Designing a minibinder for a VapC45 PIN like domain-containing protein

The target is a bacterial VapC45 PIN like domain-containing protein, with this sequence: MSAASFTSTPRRQSYTFFVDRDLGRKIVPQALRDAGAQVEIHDDHFPQGALDAEWLPEVGRRGWVLVTKDREIRYRAAEREALLNAGVRAFVLRTRGLSGPDNAQILVRALPRMVRFCIGNPPPFIAAVLPSGGVTMLFRESRRRRRRRRAPRS

The starting binder has this sequence: MRELRRVSAREMRRRLREALRAAYGRDPSPEVAERVLDEMDEMGILASQIFTEEELEGIMDYYARRYLR

Predicted starting complex, target first:
């Protein structure tokens, strides 16, 4: 397509970002869309009372990239395992007490890095978006945990 | 809860060098070290940041193993 040839580098993969309720329904999703991202929001697809166990597997199946600030995923092993077992790529925004517009600005700054991180890392993973807009790995399956699953106990 | 701490850019580089040496069993080549530092800089994580020790270990493991064969 001739219009696509005006951009610097062709991008073969386009990721859909799924914005969790924790980040709100208006400011963050719109800012990401204005920056060129494809965005879905929780309430368009799931009942407001849906449990993580109900929607996480569907997000993983659709190949959507979760964006959230739900700190339970970072601190609770069960929540972390649920995300990883669902096959989800997740970015957790590490901010405290910031406004919706401030969080949106950080995520827009991070957006190119999030895309590059997805290209370089297959699901599942949990990564952080730092207040600076930096992006880094937090969790994925460990070598020790993987060995215990492979090694028979007998 | 893990304790958060401020980590300077100098400390990030020091920890990376140590992690690379541990992963390779020797000093890494200058080319590998520079490529990893460039990736970390592109991702915006070489400036002073706040991490738990567990997060730092995961970051260092991720980057130390980037080009290990």
């Amino acid at each position: 397509m001739s219009a696509a040839s005006f951009t610097s580098t062709p991008r073969r993969q386009s990721y859909t970002f799924f914005v969790d309720r924790d980040l709100g329904r208006k400011i963050v999703p719109q800012a990401l869309r204005d920056a060129g991202a494809q965005v879905e929001i929780h309430d368009d697809h799931f009942p407001q009372g849906a449990l993580d166990a109900e929607w996480l597997p569907e997000v993983g199946r659709r190949g959507w990239v979760l964006v959230t600030k739900d700190r339970e995923i970072r601190y609770r092993a069960a929540e972390r395992e649920a995300l990883l077992n669902a096959g989800v790529r997740a970015f957790v925004l590490r901010t405290r007490g910031l406004s919706g517009p401030d969080n949106a600005q950080i995520l827009v700054r991070a957006l190119p890095r999030m895309v590059r991180f997805c290209i370089g890392n297959p699901p599942p993973f949990i990564a952080a978006v730092l207040p600076s807009g930096g992006v880094t790995m937090l969790f994925r399956e460990s070598r020790r945990r993987r060995r215990r699953r492979r090694a028979p106990r007998s | 809860m893990r304790e958060l701490r401020r980590v300077s850019a100098r400390e990030m580089r020091r920890r990376l060098r140590e992690a690379l040496r541990a992963a390779y069993g020797r000093d890494p080549s200058p080319e590998v070290a520079e490529r990893v530092l460039d990736e970390m800089d592109e991702m915006g994580i070489l400036a002073s940041q706040i991490f738990t020790e567990e997060e730092l270990e995961g970051i260092m493991d991720y980057y130390a193993r980037r080009y290990l064969r």

Every structure and outcome here is a computed prediction, and none rests on a binding measurement.

1. What happens when the binder takes G44E and F51Q together? G44, in a loop, grazes the target's R113, S132 and G134, while F51, on a strand, rests against its L130. The design scores below the starting binder, which remains the incumbent, the best design so far. No reliable pose emerges. Glutamate may crowd the loop, or glutamine may suit a greasy leucine poorly; the pair cannot tell us which.

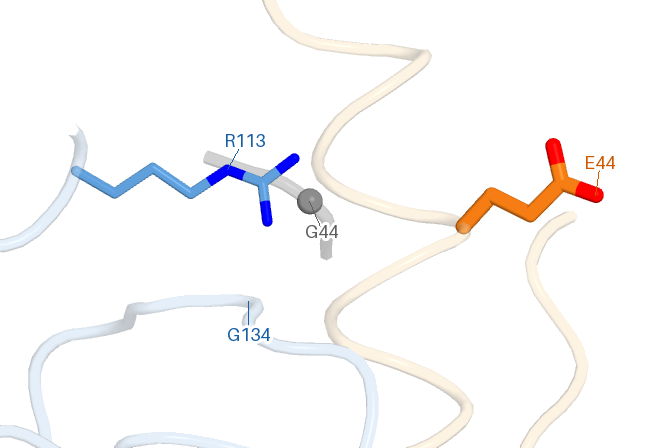
G44E is overlaid on the earlier pose near target R113 and G134, with the old side chain gray, the new one orange and target residues blue, as in all close-ups. The close-ups each come from a single predicted structure, whose polar contacts are dashed; the text goes by what most predictions agree on, which may be fewer bonds.

2. How does Y62E fare? Y62, on the binder's third helix, lies against the target's F117, N121, M137 and R140 and hydrogen-bonds to N121. This design comes out behind in the prediction and has no dependable pose. Although an acid could pair with R140, the ring's cover over F117 and M137 probably matters more.

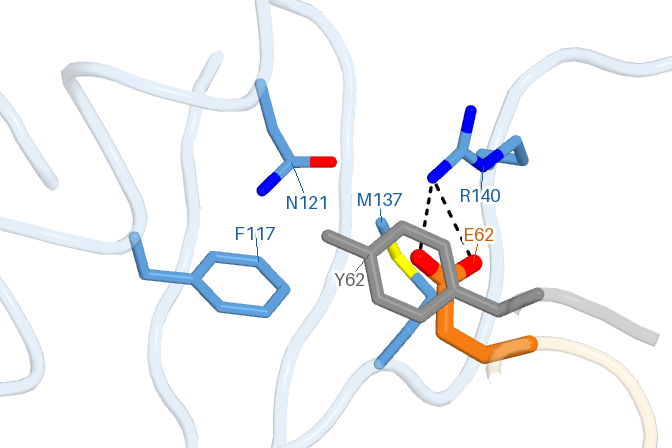
Y62E is shown with target F117, N121, M137 and R140.

3. What do M43S and F51L do? The binder's M43, in its second helix, presses on target R113 and V135 and shares a backbone hydrogen bond with V135; F51 touches target L130. The modelled interaction gets weaker, and the binder's placement becomes uncertain. Both side chains shrink, so lost nonpolar surface is a plausible cause, at either site or both.

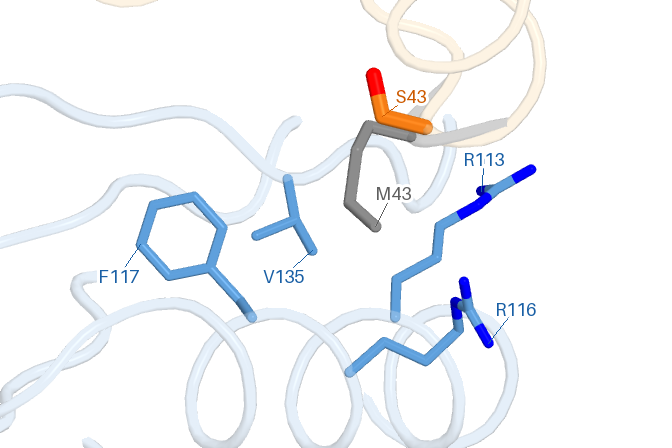
M43S is overlaid on the earlier pose beside target R113, F117 and V135.

4. What follows from I45Y, at a binder loop residue that sits against the target's T136? The design scores below the incumbent, with no trustworthy pose. A long, rigid ring may not fit where compact isoleucine meets the target's strand.

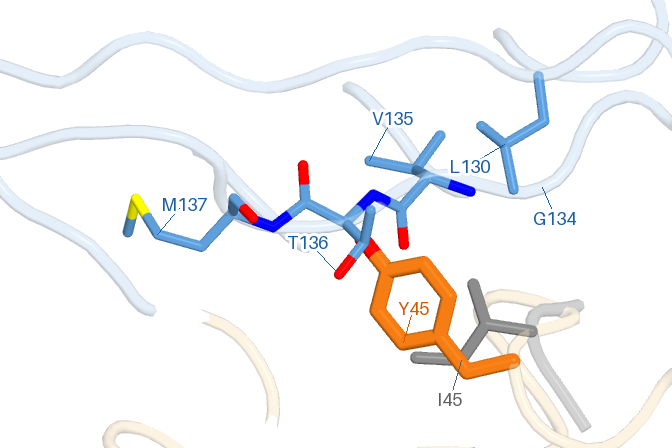
I45Y is overlaid on the earlier pose near target L130, V135 and T136.

5. How does the binder respond to R2S and E54L? R2, in the opening loop, has no lasting target contact, and E54, on the third helix, only brushes target F139. The design comes out ahead in the prediction and becomes the incumbent. S2 makes no stable contact either, but L54 now nestles against F139. Leucine is a natural partner for an aromatic ring and the likelier cause, though neither mutation is tested alone.

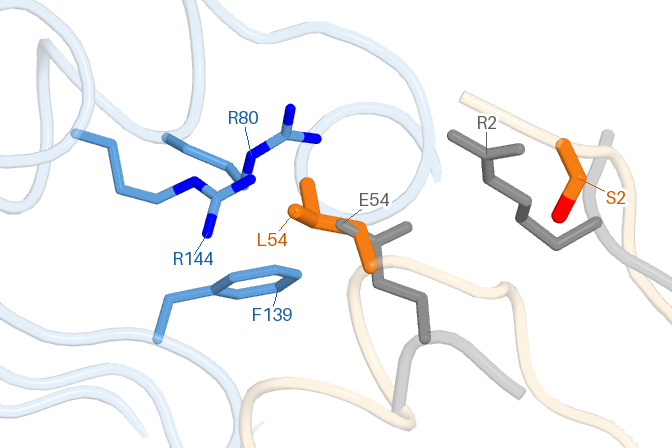
E54L, from the design with R2S, is shown with target R80, F139 and R144.

6. What about L54M with E55L? L54 leans on target F139, and its helix neighbour E55 lies against target R74, R94 and L138, forming salt bridges with the arginines. The modelled interaction gets much weaker. M54 loses its hold on F139, and L55 merely skims target T136, M137 and L138. Removing the charge that answers the arginines is probably costly, but the lost F139 contact may contribute too.

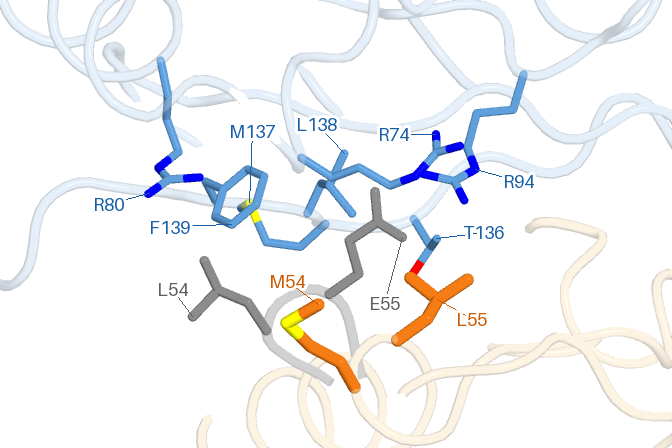
E55L and L54M are shown with target R74, R94, L138 and F139.

7. Where do F51W and I59M lead? In the incumbent, F51 has no consistent target contact, while I59, on the third helix, rests on target T136. This design scores far above the incumbent and replaces it. W51 settles onto target L130 and L138, M59 lightly touches target T136, M137 and L138, and the binder's I50 gains a backbone hydrogen bond to target R74. The larger ring seems to span a nonpolar patch that phenylalanine misses, although this design cannot divide the credit.

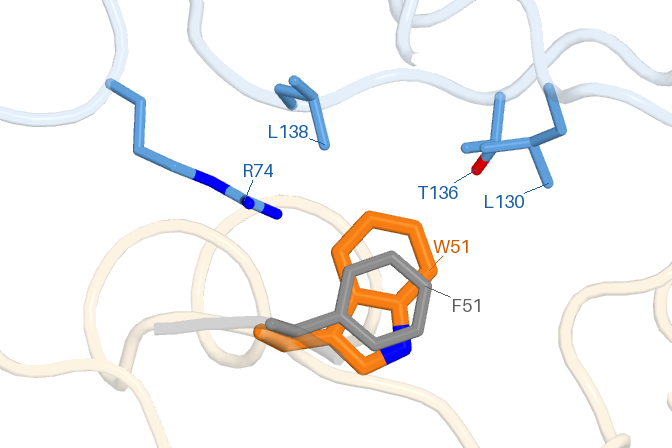
F51W is shown with target R74, L130, T136 and L138.

8. What is the effect of Y62N, now that the binder's tyrosine lies on target F117 and M137? The design comes out far behind in the prediction, and no convincing pose is found. Asparagine is uncharged, so together with Y62E this suggests that the trouble is losing a large ring from a hydrophobic surface.

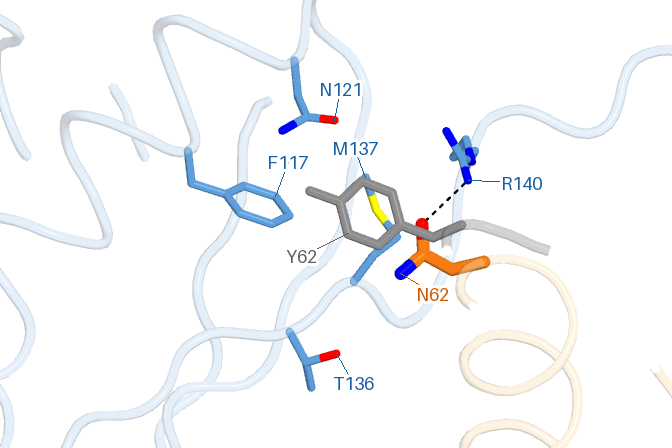
Y62N is shown with target F117, N121, M137 and R140.

9. How do E55D and Y62H play out? E55 contacts target R74, L138 and F139 and forms salt bridges with R74 and R94; Y62 covers target F117 and M137. The design scores far below the incumbent and lacks a credible pose. Aspartate keeps the charge with less reach, and histidine keeps a ring that is smaller and more polar. Either shortfall could be responsible.

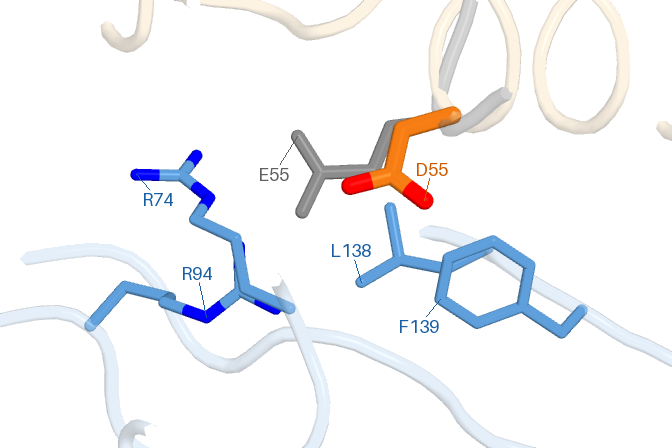
E55D is overlaid on the earlier pose beside target R74, R94, L138 and F139.

10. What does E55R alone do to the binder position that pairs with target R74 and R94? The modelled interaction becomes far weaker, leaving the pose unresolved. The mutation removes an acid and puts a positive charge in its place, which the target's arginines would be expected to repel.

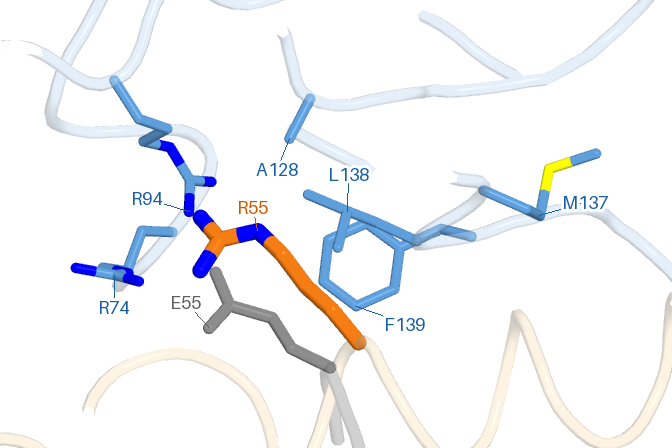
E55R is overlaid on the earlier pose near target R74, R94 and L138.

11. What comes of W51L, given that the binder's tryptophan lies across target L130 and L138? The design lands far behind in the prediction. L51 reaches only L130, and the binder shifts. Its L4 and I50 lose their contacts with target R74, and its M43 leaves target G134 for R116. New backbone hydrogen bonds, from binder E42 to target R113 and from M43 to target V135, do not compensate. Since M59 is still present, the broad ring itself appears important to the pose.

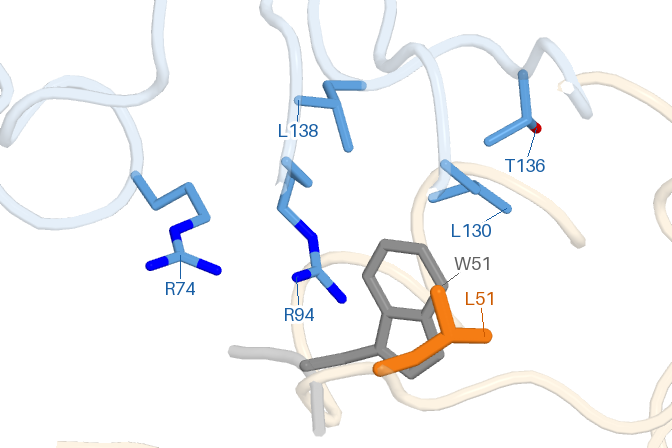
W51L is shown with target R74, R94, L130 and L138.

12. How does the pairing of I45T and Y62E fare? The binder's I45 sits on target T136, and Y62 on target F117 and M137. It scores well below the incumbent, a large drop, with no reliable placement. Y62E has already been unfavorable alone, so we learn little about threonine at 45.

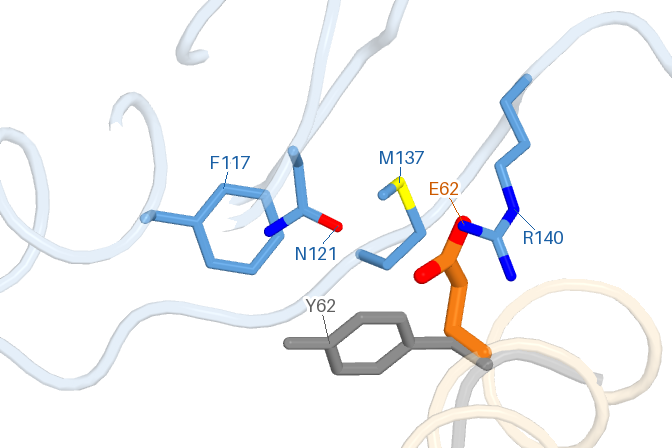
Y62E is overlaid on the earlier pose with target F117, N121, M137 and R140.

13. What happens with Y63W, where a tyrosine on the binder's third helix hydrogen-bonds to target T136? The modelled interaction gets stronger, and this design is the new incumbent. W63 also hydrogen-bonds to T136, as tryptophan can through its ring NH. The gain belongs to this one mutation, but the contacts do not explain it.

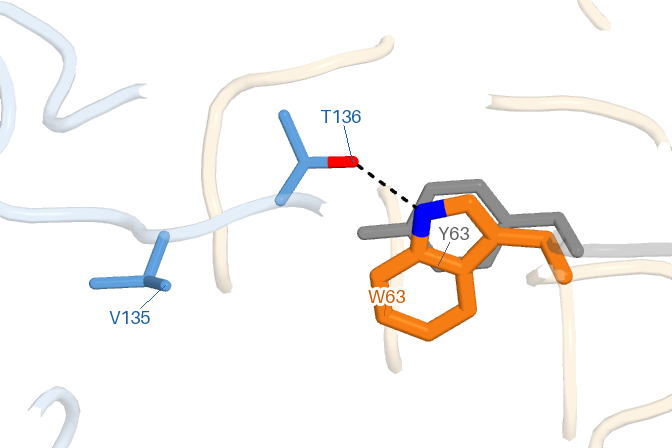
Y63W is shown with target V135 and T136.

14. What do E42T and Y62V bring? E42, in the binder's second helix, only grazes target R113, whereas Y62 rests on target F117 and M137. The design comes out far behind in the prediction, without a dependable pose. Valine is nonpolar but small, so the result fits a need for a broad ring at 62, though E42T may share the blame.

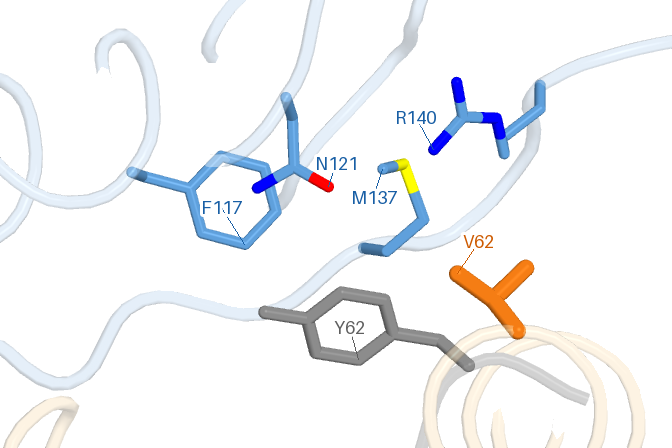
Y62V is shown with target F117, N121, M137 and R140.

15. How does M59D turn out, with the binder's methionine now lying against target L138? It scores far below the incumbent, and its placement is uncertain. Aspartate probably pays for shedding water beside a leucine that offers no polar partner, and it is also a poorer helix former.

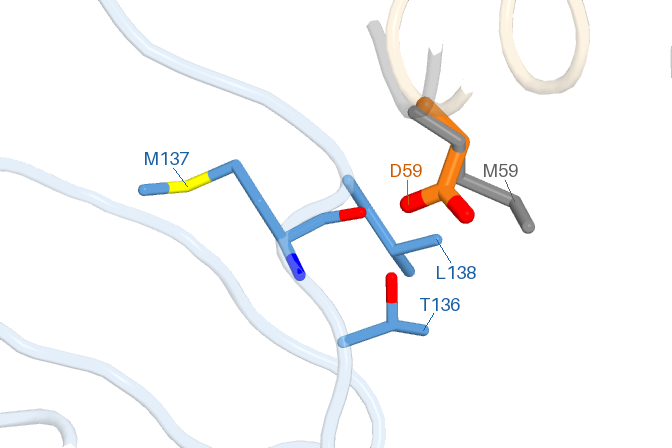
M59D is overlaid on the earlier pose near target T136, M137 and L138.

16. What results from L4G and E55Q? L4, in the binder's opening loop, touches target R74 and Y75, and E55 holds the salt bridges to target R74 and R94. The modelled interaction is much weaker, and no pose can be trusted. Glutamine keeps glutamate's shape without its charge, while glycine removes a side chain altogether. Both mutations take a partner from R74, and their effects cannot be separated.

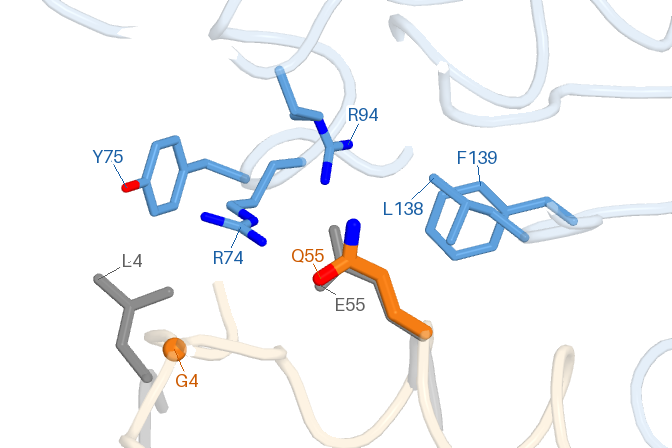
E55Q and L4G are overlaid on the earlier pose with target R74, Y75 and R94.

17. And E42Q with E55W? E42 has just a glancing contact with target R113, while E55 sits among target R74, R94, L138 and F139. The design falls far behind in the prediction and finds no convincing pose. Tryptophan can stack on arginine but cannot form a salt bridge, so position 55 is the likelier source of the loss.

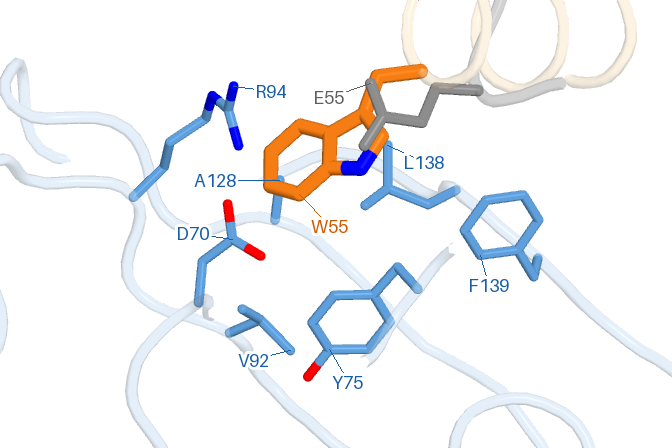
E55W is shown with target Y75, R94, L138 and F139.

18. What changes with G44L and L54I? The binder's G44 brushes target L130 and S132, and L54 rests on target F139. The design scores below the incumbent. I54 keeps F139, and L44 meets target R113 and S132, with a backbone hydrogen bond to S132. Binder M43 trades its contacts with target S132 and G134 for F117 and a backbone bond to V135. Binder I45 gains target L130, while L4 loses target Y75. The loop's rearrangement may cost more than it earns, or branched isoleucine may suit the helix less well.

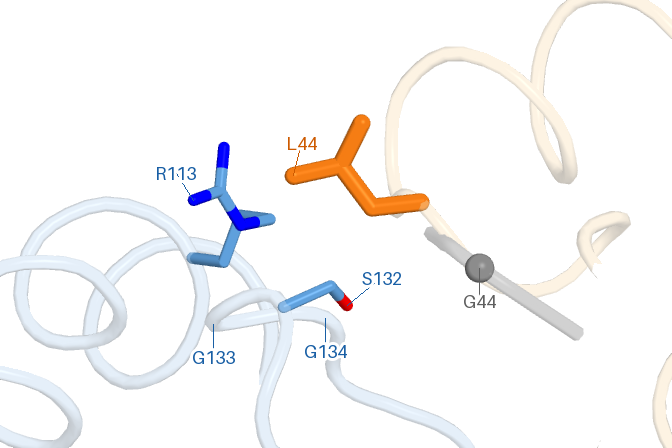
G44L is shown with target R113, S132 and G134.

19. What is the outcome of E55M with E57D? E55 pairs with target R74 and R94, and E57, on the same binder helix, just reaches target R144. The modelled interaction gets far weaker. M55 lies against target Y75, R94 and L138 without salt bridges, and D57 has no lasting contact. The binder slides: I45 meets target L130, I50 moves its backbone bond from R74 to R94, W51 also meets R94, and L4 loses R74 and Y75. Nonpolar contact seems unable to replace the acid, though E57D is not tested separately.

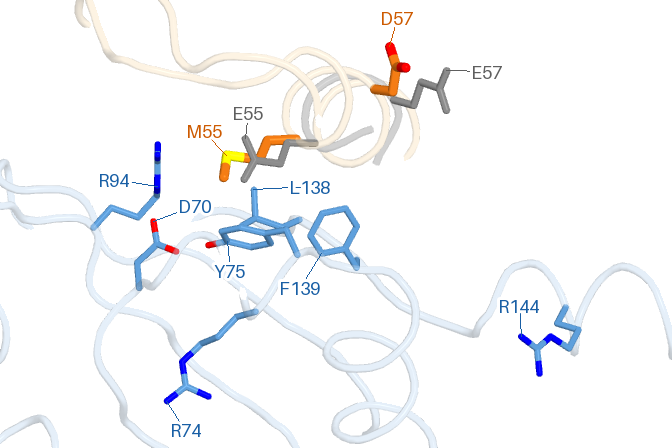
E55M and E57D are shown with target R74, Y75, R94 and R144.

The best design overall is design 13, which carries R2S, F51W, E54L, I59M and Y63W. It scores far above the starting binder, and its interface is predicted with confidence. Its sequence is: MSELRRVSAREMRRRLREALRAAYGRDPSPEVAERVLDEMDEMGILASQIWTELELEGMMDYWARRYLR

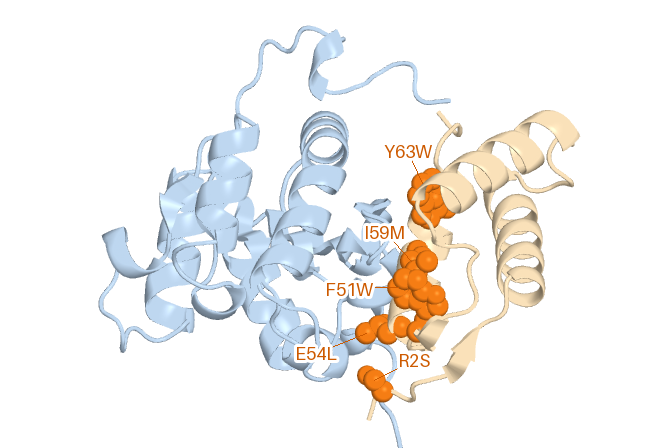
The final complex has the target in pale blue, the binder in pale orange and the side chains that differ from the start as orange spheres.

For this target, the predictions favor an acid set among large nonpolar side chains. Binder position 55 calls for glutamate, facing target R74 and R94. Every design that replaces it falls far behind, though only E55R is tested alone. Position 62 calls for a large aromatic ring over target F117 and M137, and no replacement tried matches tyrosine. Tryptophan is favored at 51, by target L130, and at 63, where it hydrogen-bonds to target T136. Leucine at 54 against target F139 and methionine at 59 against target L138 fit as well, although each arrives alongside another mutation.

Around this core, the best model has binder L4 on target R74 and Y75, M43 on R113, G134 and V135, and I45 on T136. The binder's I50 backbone and T52 also meet target R74, and its D61 forms a salt bridge with target R140. Binder R65 sits near the like charge of target R143, a possible weak spot that remains untested.

The predictions argue against a positive charge at 55, small or charged residues at 62, leucine in place of W51, aspartate at 59 and tyrosine at 45. More tentatively, they favor leaving glycine at 44 and keeping the nonpolar side chains at 4 and 43.